Student: Which surface of this Flavobacteriaceae phage tail protein does the nanobody cover?

Target: MRIKIGTNEVYHETDATLNWQREFKEIASKDTTGVENTPGKSSWSLSSNAYARNAPGTENDLKAISDAGQSGVLVDVEFTDGVAGNVVFSGKAYIESFSVKSTNDETVTFDYSLKGNGVLMTGIAV

Starting nanobody: QVQLQESGGGLVQAGGSLRLSCAASGNTDTIALMGWYRQAPGKERELVASITRGGNTKYADSVKGRFTISRDNAKNTVYLQMNSLKPEDTAVYYCAAERLRIDLGGFRVKYEPAYWGQGTQVTVSS

Modelled complex:
């Protein structure tokens, strides 16, 4: 999903994947015709890639991701296509991993993954 | 849900020193960066120094070599050692705690001030 941001030049081609799941626990049943379950806790995760950049007036995304990951801070996450009226997902996460790839043309890319902490909220973009 | 308690301001002669402290309490797991901003009369609030949870520091050009920011992670406290003070350092100094936001649909990775202290006056007489 790609969005141009107002006052900063943003060079985003982000492949991002949001996963949400719930655990279930099988329970005993008097009825032998099928399995019964009780719902457990939910979890979510997100993976993304991005370009590292050193443009004046902008944060270095790789530096911030590395600092947050190595220090163990809980970060705020938002995932949307930027169109008003469309779905927005939000929550808190830890940086689970990151990897860095460098090319000969001075472009540096990186991948990172987020481990969701707590609930994933669903809303509508305004 | 984060409170910041500042201390250490006051009146000092030019060439003197002061040490500011800012203790954070509450839900501090979300604090990715803490720092000091200052605002002189008639001027915009400006960053003086910041330190990330991982220990990376940043300083305004006007204070490099004179001010040192440090962090005690166990106490969630940051300190600003201000040496060789000048009359132009006169301002209200504000502690700020910043969260890291990852905006996958919109903009990118950015530190955002989320909590502010009440401010402490630093006055440097000539």
């Amino acid at each position: 999903m790609r969005i141009k941001i107002g006052t900063n030049e943003v060079y985003h081609e982000t492949d991002a994947t949001l996963n949400w799941q719930r655990e279930f626990k099988e329970i005993a049943s008097k009825d032998t015709t099928g399995v019964e379950n009780t719902p457990g806790k939910s979890s979510w995760s997100l993976s993304s890639n991005a370009y590292a950049r050193n443009a004046p007036g902008t944060e270095n995304d790789l530096k911030a991701i590395s600092d947050a990951g190595q220090s163990g801070v809980l970060v705020d996450v938002e995932f949307t296509d930027g169109v008003a009226g469309n779905v927005v997902f939000s929550g808190k996460a830890y940086i689970e991993s990151f990897s860095v790839k460098s090319t000969n043309d001075e472009t540096v890319t990186f991948d990172y993954s987020l481990k969701g902490n707590g609930v994933l909220m669903t809303g509508i973009a305004v | 849900q984060v409170q910041l308690q500042e201390s250490g301001g006051g009146l000092v002669q030019a060439g003197g020193s002061l040490r500011l402290s800012c203790a954070a309490s509450g839900n501090t797991d979300t604090i990715a960066l803490m720092g000091w901003y200052r605002q002189a009369p008639g001027k915009e609030r400006e960053l003086v120094a910041s330190i990330t949870r991982g220990g990376n520091t940043k300083y305004a050009d006007s204070v490099k070599g004179r001010f040192t920011i440090s962090r005690d992670n166990a106490k969630n406290t940051v300190y600003l050692q201000m040496n060789s003070l000048k009359p132009e350092d006169t301002a209200v100094y504000y502690c700020a705690a910043e969260r890291l936001r990852i905006d996958l649909g919109g903009f990118r990775v950015k530190y955002e001030p989320a909590y502010w202290g009440q401010g402490t006056q630093v006055t440097v007489s000539s």

Tutor: It covers a target helix around D61 to A68 and a strand around V75 to F79, which pairs backbone to backbone with the binder's CDR3 loop. Numbering is sequential along each chain. All structures here are computer models, and the effects on binding are predicted from them, not measured.

Student: What does R53->S + L104->F + F107->V do in the first round?

Tutor: Binder R53 rests on target S71 and V73, L104 on target L46 and F79, and F107 grazes target H12. The variant ranks far lower, with no reliable pose to explain why.

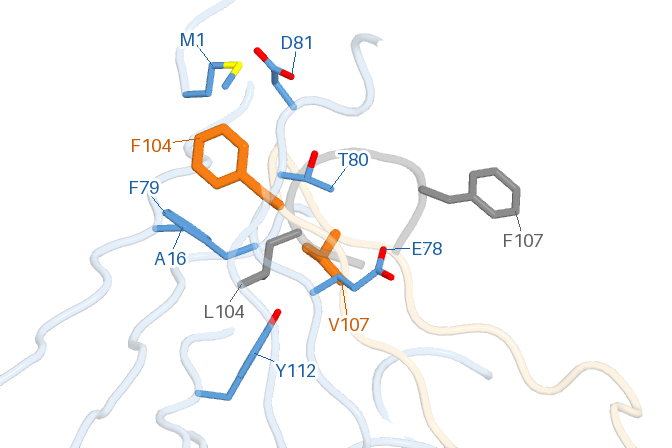
L104->F + F107->V near target E78, F79 and Y112, with old side chains gray, new ones orange and target residues blue. In every panel, a dashed line is a polar contact in that particular model; the text goes by what most predictions agree on, which may be fewer bonds.

Student: And G54->Q + N56->D?

Tutor: Both CDR2 residues hydrogen-bond to target D67, G54 through its backbone. The modelled interaction gets weaker. Binder D56 gains a salt bridge to target K63 but puts negative charge beside D67, which loses its bond to binder T52. Disrupting that network probably outweighs the bridge.

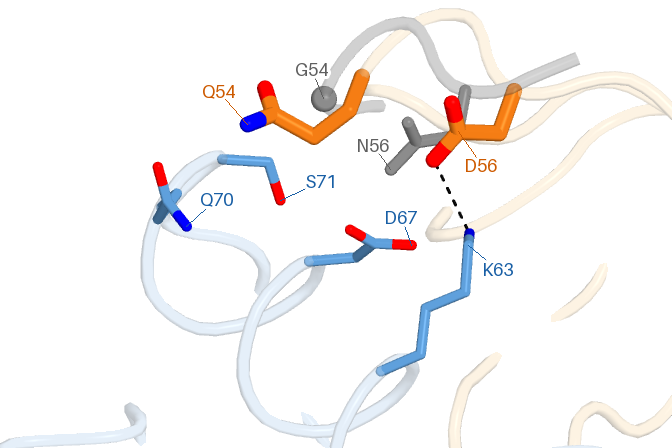
G54->Q + N56->D near target K63, D67 and Q70.

Student: What about T30->I + D103->L?

Tutor: Binder T30 touches target L74, and D103 sits near the like-charged target E78. This scores below the start. The new side chains touch those same partners, while binder I102 loses target Y112, which may offset any relief from repulsion.

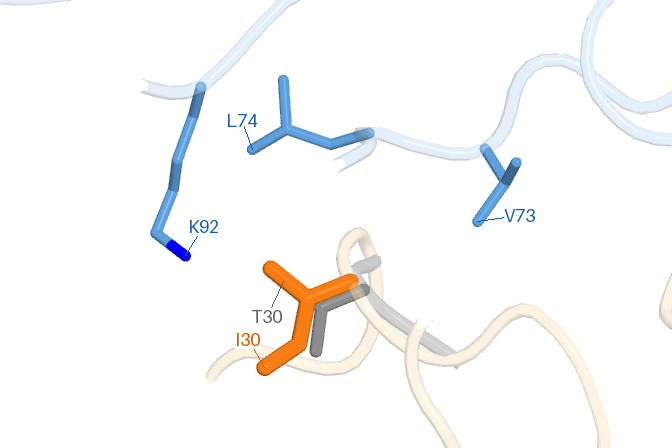
T30->I near target V73, L74 and K92.

Student: How does R53->H + F107->I + V109->N fare?

Tutor: Besides changing binder R53 and F107 again, it replaces V109, which lies against target D61 and I65. It scores far below the start. No dependable pose emerges, so the cause stays open.

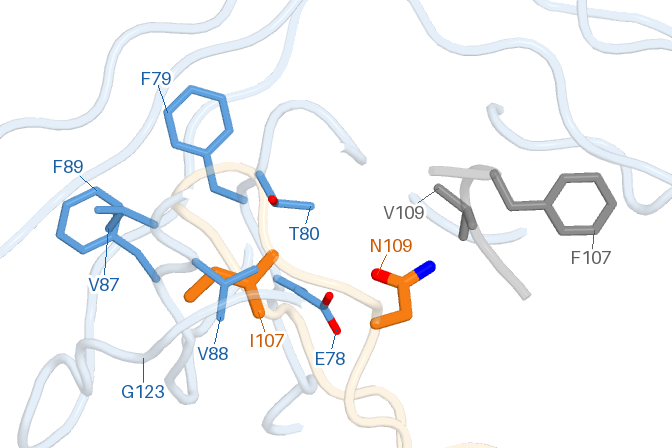
F107->I + V109->N laid onto the earlier design's pose, near target E78, F79 and T80.

Student: And A32->L + I102->L + Y111->W?

Tutor: Binder A32 touches target V73, Y111 meets target A64, and I102 nestles among target I65, V75, Y112 and L114. The modelled interaction gets much weaker, and placement is uncertain. These sites may be sensitive to shape.

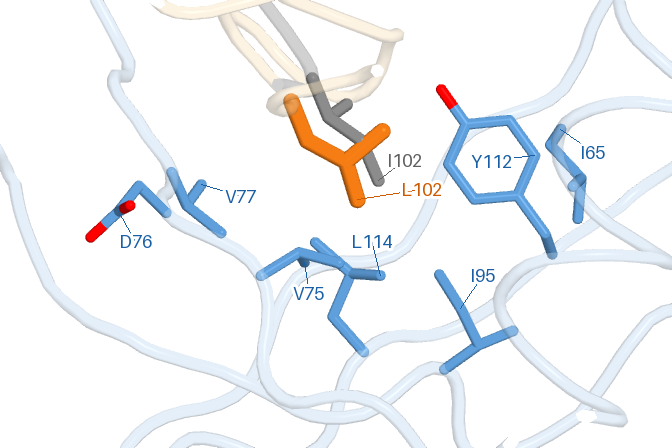
I102->L near target I65, V75, Y112 and L114.

Student: What happens with D29->L + D103->M + G105->P?

Tutor: Binder D29 bonds to target L74 through the backbone, D103 neighbours target E78, and G105 skims target E78 and T80. This ranks higher and becomes the best design so far. L29 keeps the bond, P105 settles on target F79 and T80, and binder L104 adds a backbone bond to T80. Removing an acid near E78 and stiffening the loop may both help.

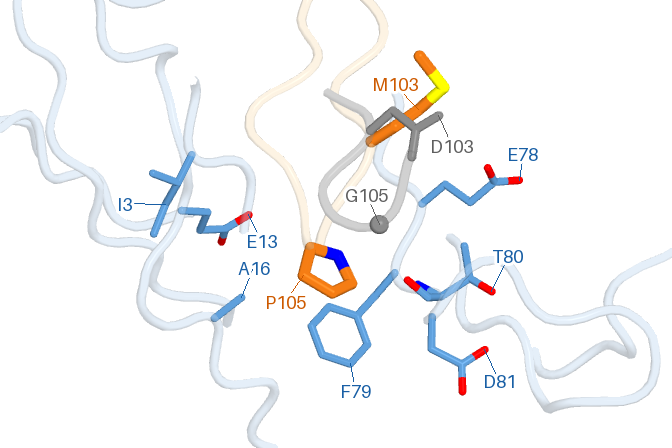
G105->P + D103->M near target E78, F79 and T80.

Student: From there, A32->L + R99->K + V109->L?

Tutor: Binder A32 and V109 touch target V73 and D61 respectively, and R99 forms a salt bridge with target D76. The result ranks far lower, without a trustworthy pose. Both A32->L variants fare badly, hinting at crowding, though neither isolates it.

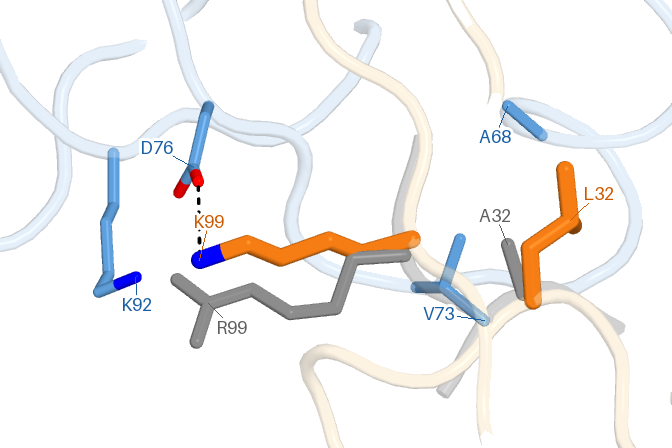
R99->K + A32->L near target V73, D76 and K92.

Student: And F107->L + A114->D?

Tutor: Binder F107 now leans on target D61, F110 and Y112, while A114 has no consistent partner. The pair scores far below the best design so far. Its pose is too uncertain to implicate either mutation.

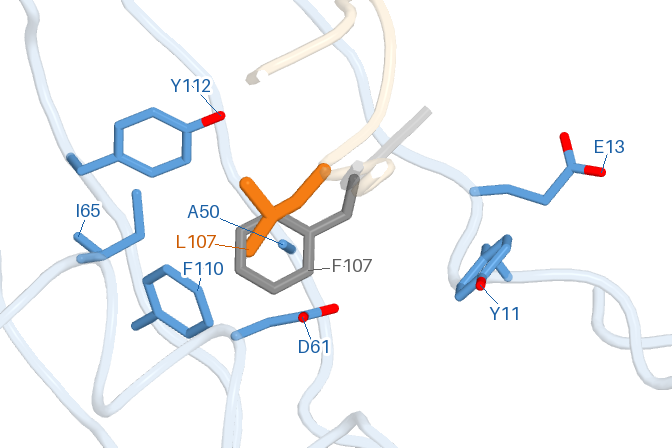
F107->L near target D61, F110 and Y112.

Student: What of T30->M + I102->Y + P105->K?

Tutor: Binder T30 brushes target L74, I102 contacts target I65 and V75, and P105 covers target F79 and T80. The modelled interaction gets far weaker, with no clear placement. Tyrosine may be too bulky, or losing proline may loosen the loop.

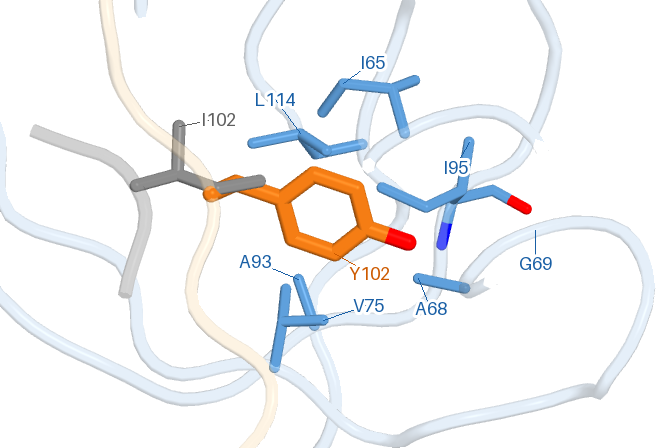
I102->Y laid onto the earlier design's pose, near target I65, V75 and I95.

Student: How about L104->G + F107->L?

Tutor: Binder L104 touches target L46 and F79, and F107 still meets target D61, F110 and Y112. The modelled interaction gets stronger, and both mutations carry forward. G104 keeps a backbone bond to target E78. L107 reaches target T14 and L46, with backbone bonds to Y51 and Y112. Since F107->L also appears in a much poorer variant, context matters: glycine perhaps makes room for the leucine.

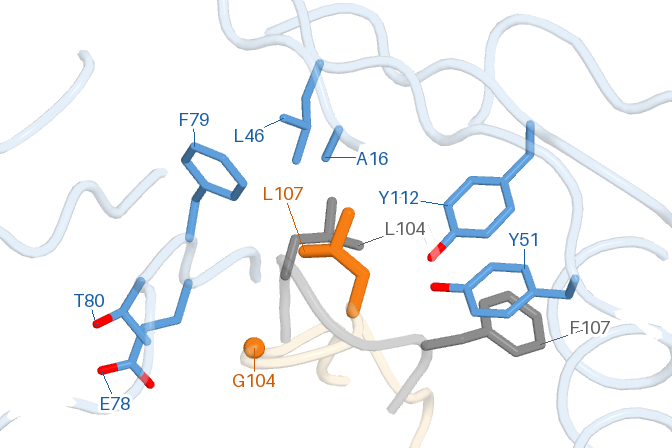
F107->L + L104->G near target L46, Y51, F79 and Y112.

Student: Then G54->R + L107->T?

Tutor: Binder G54 bonds to target D67, and L107 has the contacts just described. The variant ranks lower. R54 bonds to target Q70 instead, while T107 touches target A50 without leucine's backbone bonds. Either exchange could be costly.

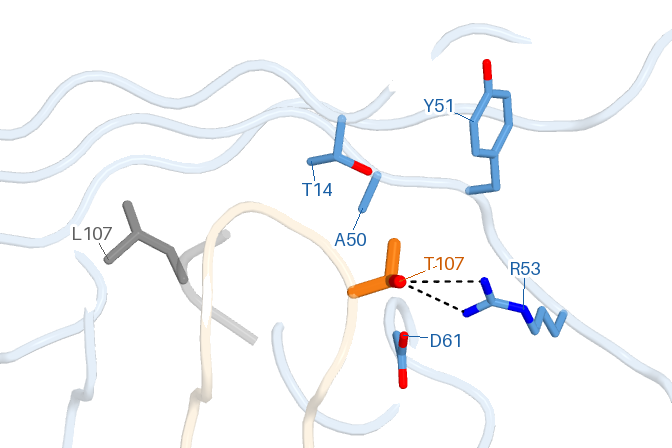
L107->T with the old binder laid onto the new pose, near target T14, A50 and Y51.

Student: And I102->Y + Y111->R?

Tutor: Binder I102 sits against target Y112 and L114, and Y111 against target A64. This scores far below the best design so far and yields no credible pose. Tyrosine again looks too large for 102, although it never changes alone.

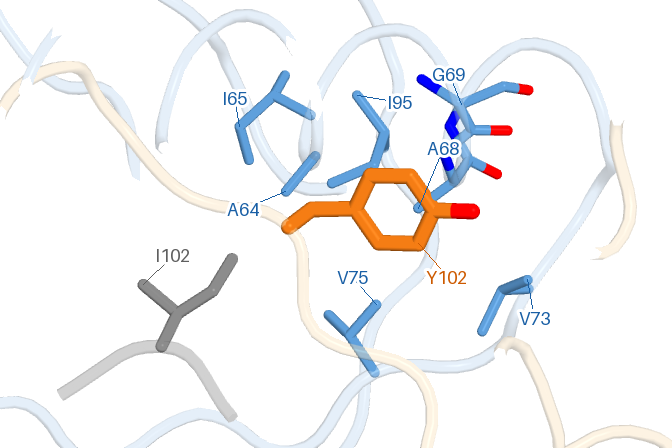
I102->Y laid onto the earlier design's pose, near target I65, A68 and V75.

Student: What does E98->A + G106->V do?

Tutor: Binder E98 has no lasting target contact, and G106 makes a backbone bond to target Y51. The pair scores above the best design so far and replaces it. V106 meets target I3, P105 reaches target M1, I102 shifts to target I95, and G104 gains a backbone bond to target T80. New nonpolar contact and longer strand pairing plausibly help; the contacts reveal no role for A98.

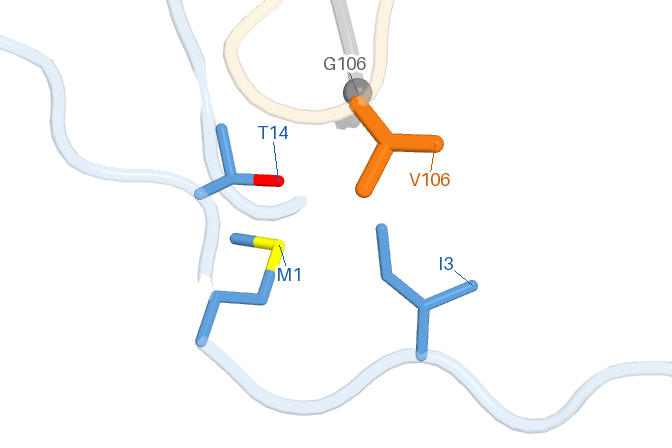
G106->V near target M1, I3 and T14.

Student: And R101->H + R108->Q?

Tutor: Binder R101 touches target D76 and forms a salt bridge with E78, while R108 hardly reaches target D61. The ranking is essentially unchanged, and neither mutation is kept. H101 retains the D76 contact without the bridge, suggesting that bridge is dispensable.

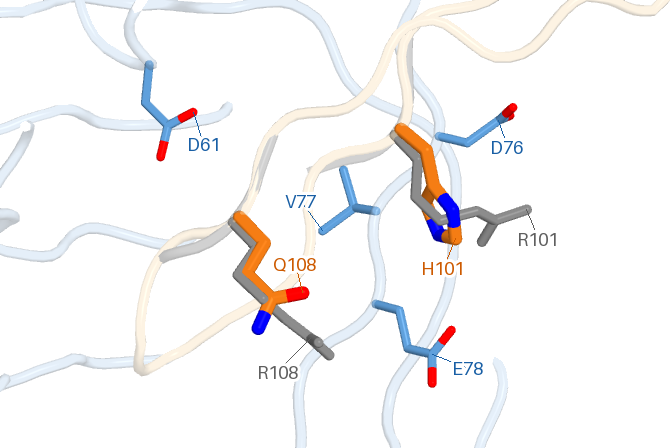
R101->H + R108->Q near target D61, D76 and E78.

Student: What about T30->M + P105->T?

Tutor: Binder T30 rests on target L74, and P105 on target M1, F79 and T80. The modelled interaction gets weaker. M30 spreads onto target V75, D76 and K92, and T105 takes over the T80 backbone bond from binder G104. Proline's fit may matter more than the added contacts.

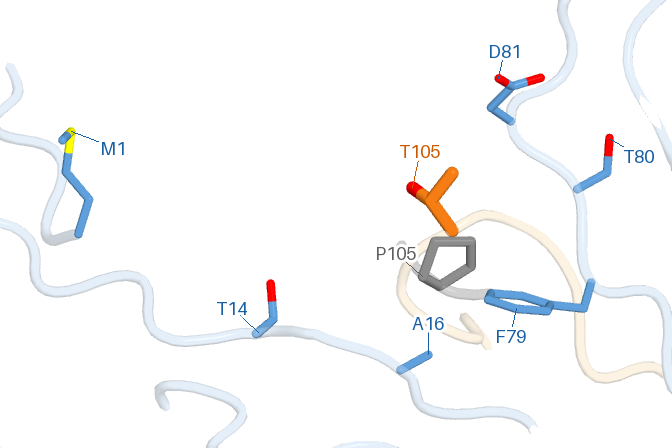
P105->T near target M1, F79, T80 and D81.

Student: And G54->K + L100->V?

Tutor: Binder G54 bonds to target D67, while L100 touches target V75 and pairs with D76. This ranks far lower. V100 preserves both contacts, but K54 scarcely reaches D67, and binder T52 loses its bond there too. That points tentatively to position 54.

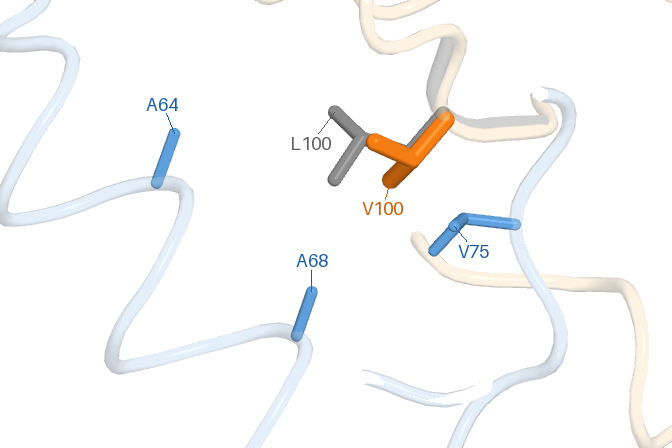
L100->V near target A64, A68 and V75.

Student: How does T30->I + G104->L + V109->P fare?

Tutor: Binder T30 touches target L74, G104 pairs with target E78 and T80, and V109 contacts target I65 and bonds to D61. It scores below the best design so far. L104 adds contact with target L46 and Y112, but P109, lacking a backbone NH, loses the D61 bond. That loss, or leucine displacing its neighbours, may be responsible.

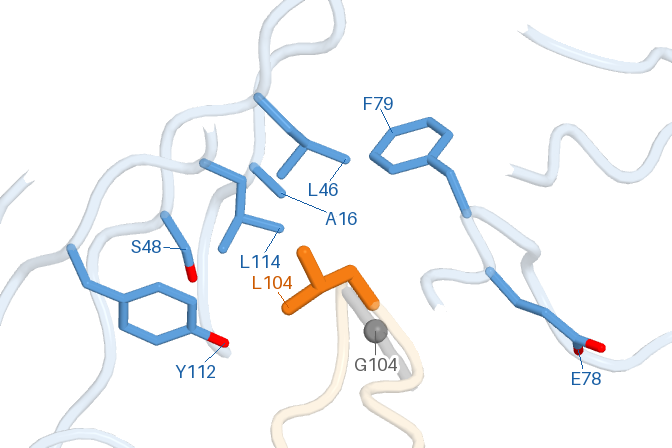
G104->L near target L46, E78 and Y112.

Student: Which design is best overall?

Tutor: The one carrying D29->L + E98->A + D103->M + L104->G + G105->P + G106->V + F107->L, which ranks far higher than the start.

Final nanobody: QVQLQESGGGLVQAGGSLRLSCAASGNTLTIALMGWYRQAPGKERELVASITRGGNTKYADSVKGRFTISRDNAKNTVYLQMNSLKPEDTAVYYCAAARLRIMGPVLRVKYEPAYWGQGTQVTVSS

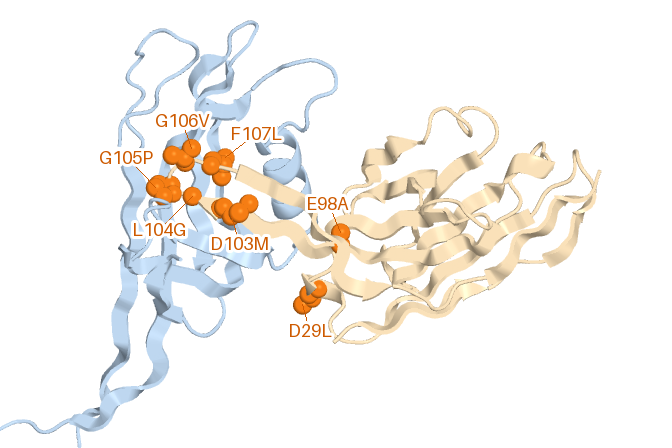
The final complex, with the target pale blue, the binder pale orange and side chains that differ from the start as orange spheres.

Student: So what does this target want from a binder?

Tutor: The predictions favor backbone pairing of binder residues 100, 102 and 104 with target D76, E78 and T80. Around it, they favor isoleucine at 102, glycine at 104, proline at 105 and medium-sized nonpolar side chains at 106, 107 and 109, facing target residues such as I3, I65 and Y112. They also favor keeping binder T52, G54 and N56 bonded to target D67, alongside R53 on target S71 and R99 on target D76.

They disfavor acids beside target D67 and possibly E78, long side chains at binder 54, extra bulk at 32 or 102, and proline at 109. Because every round combines mutations, each single-position preference remains an inference.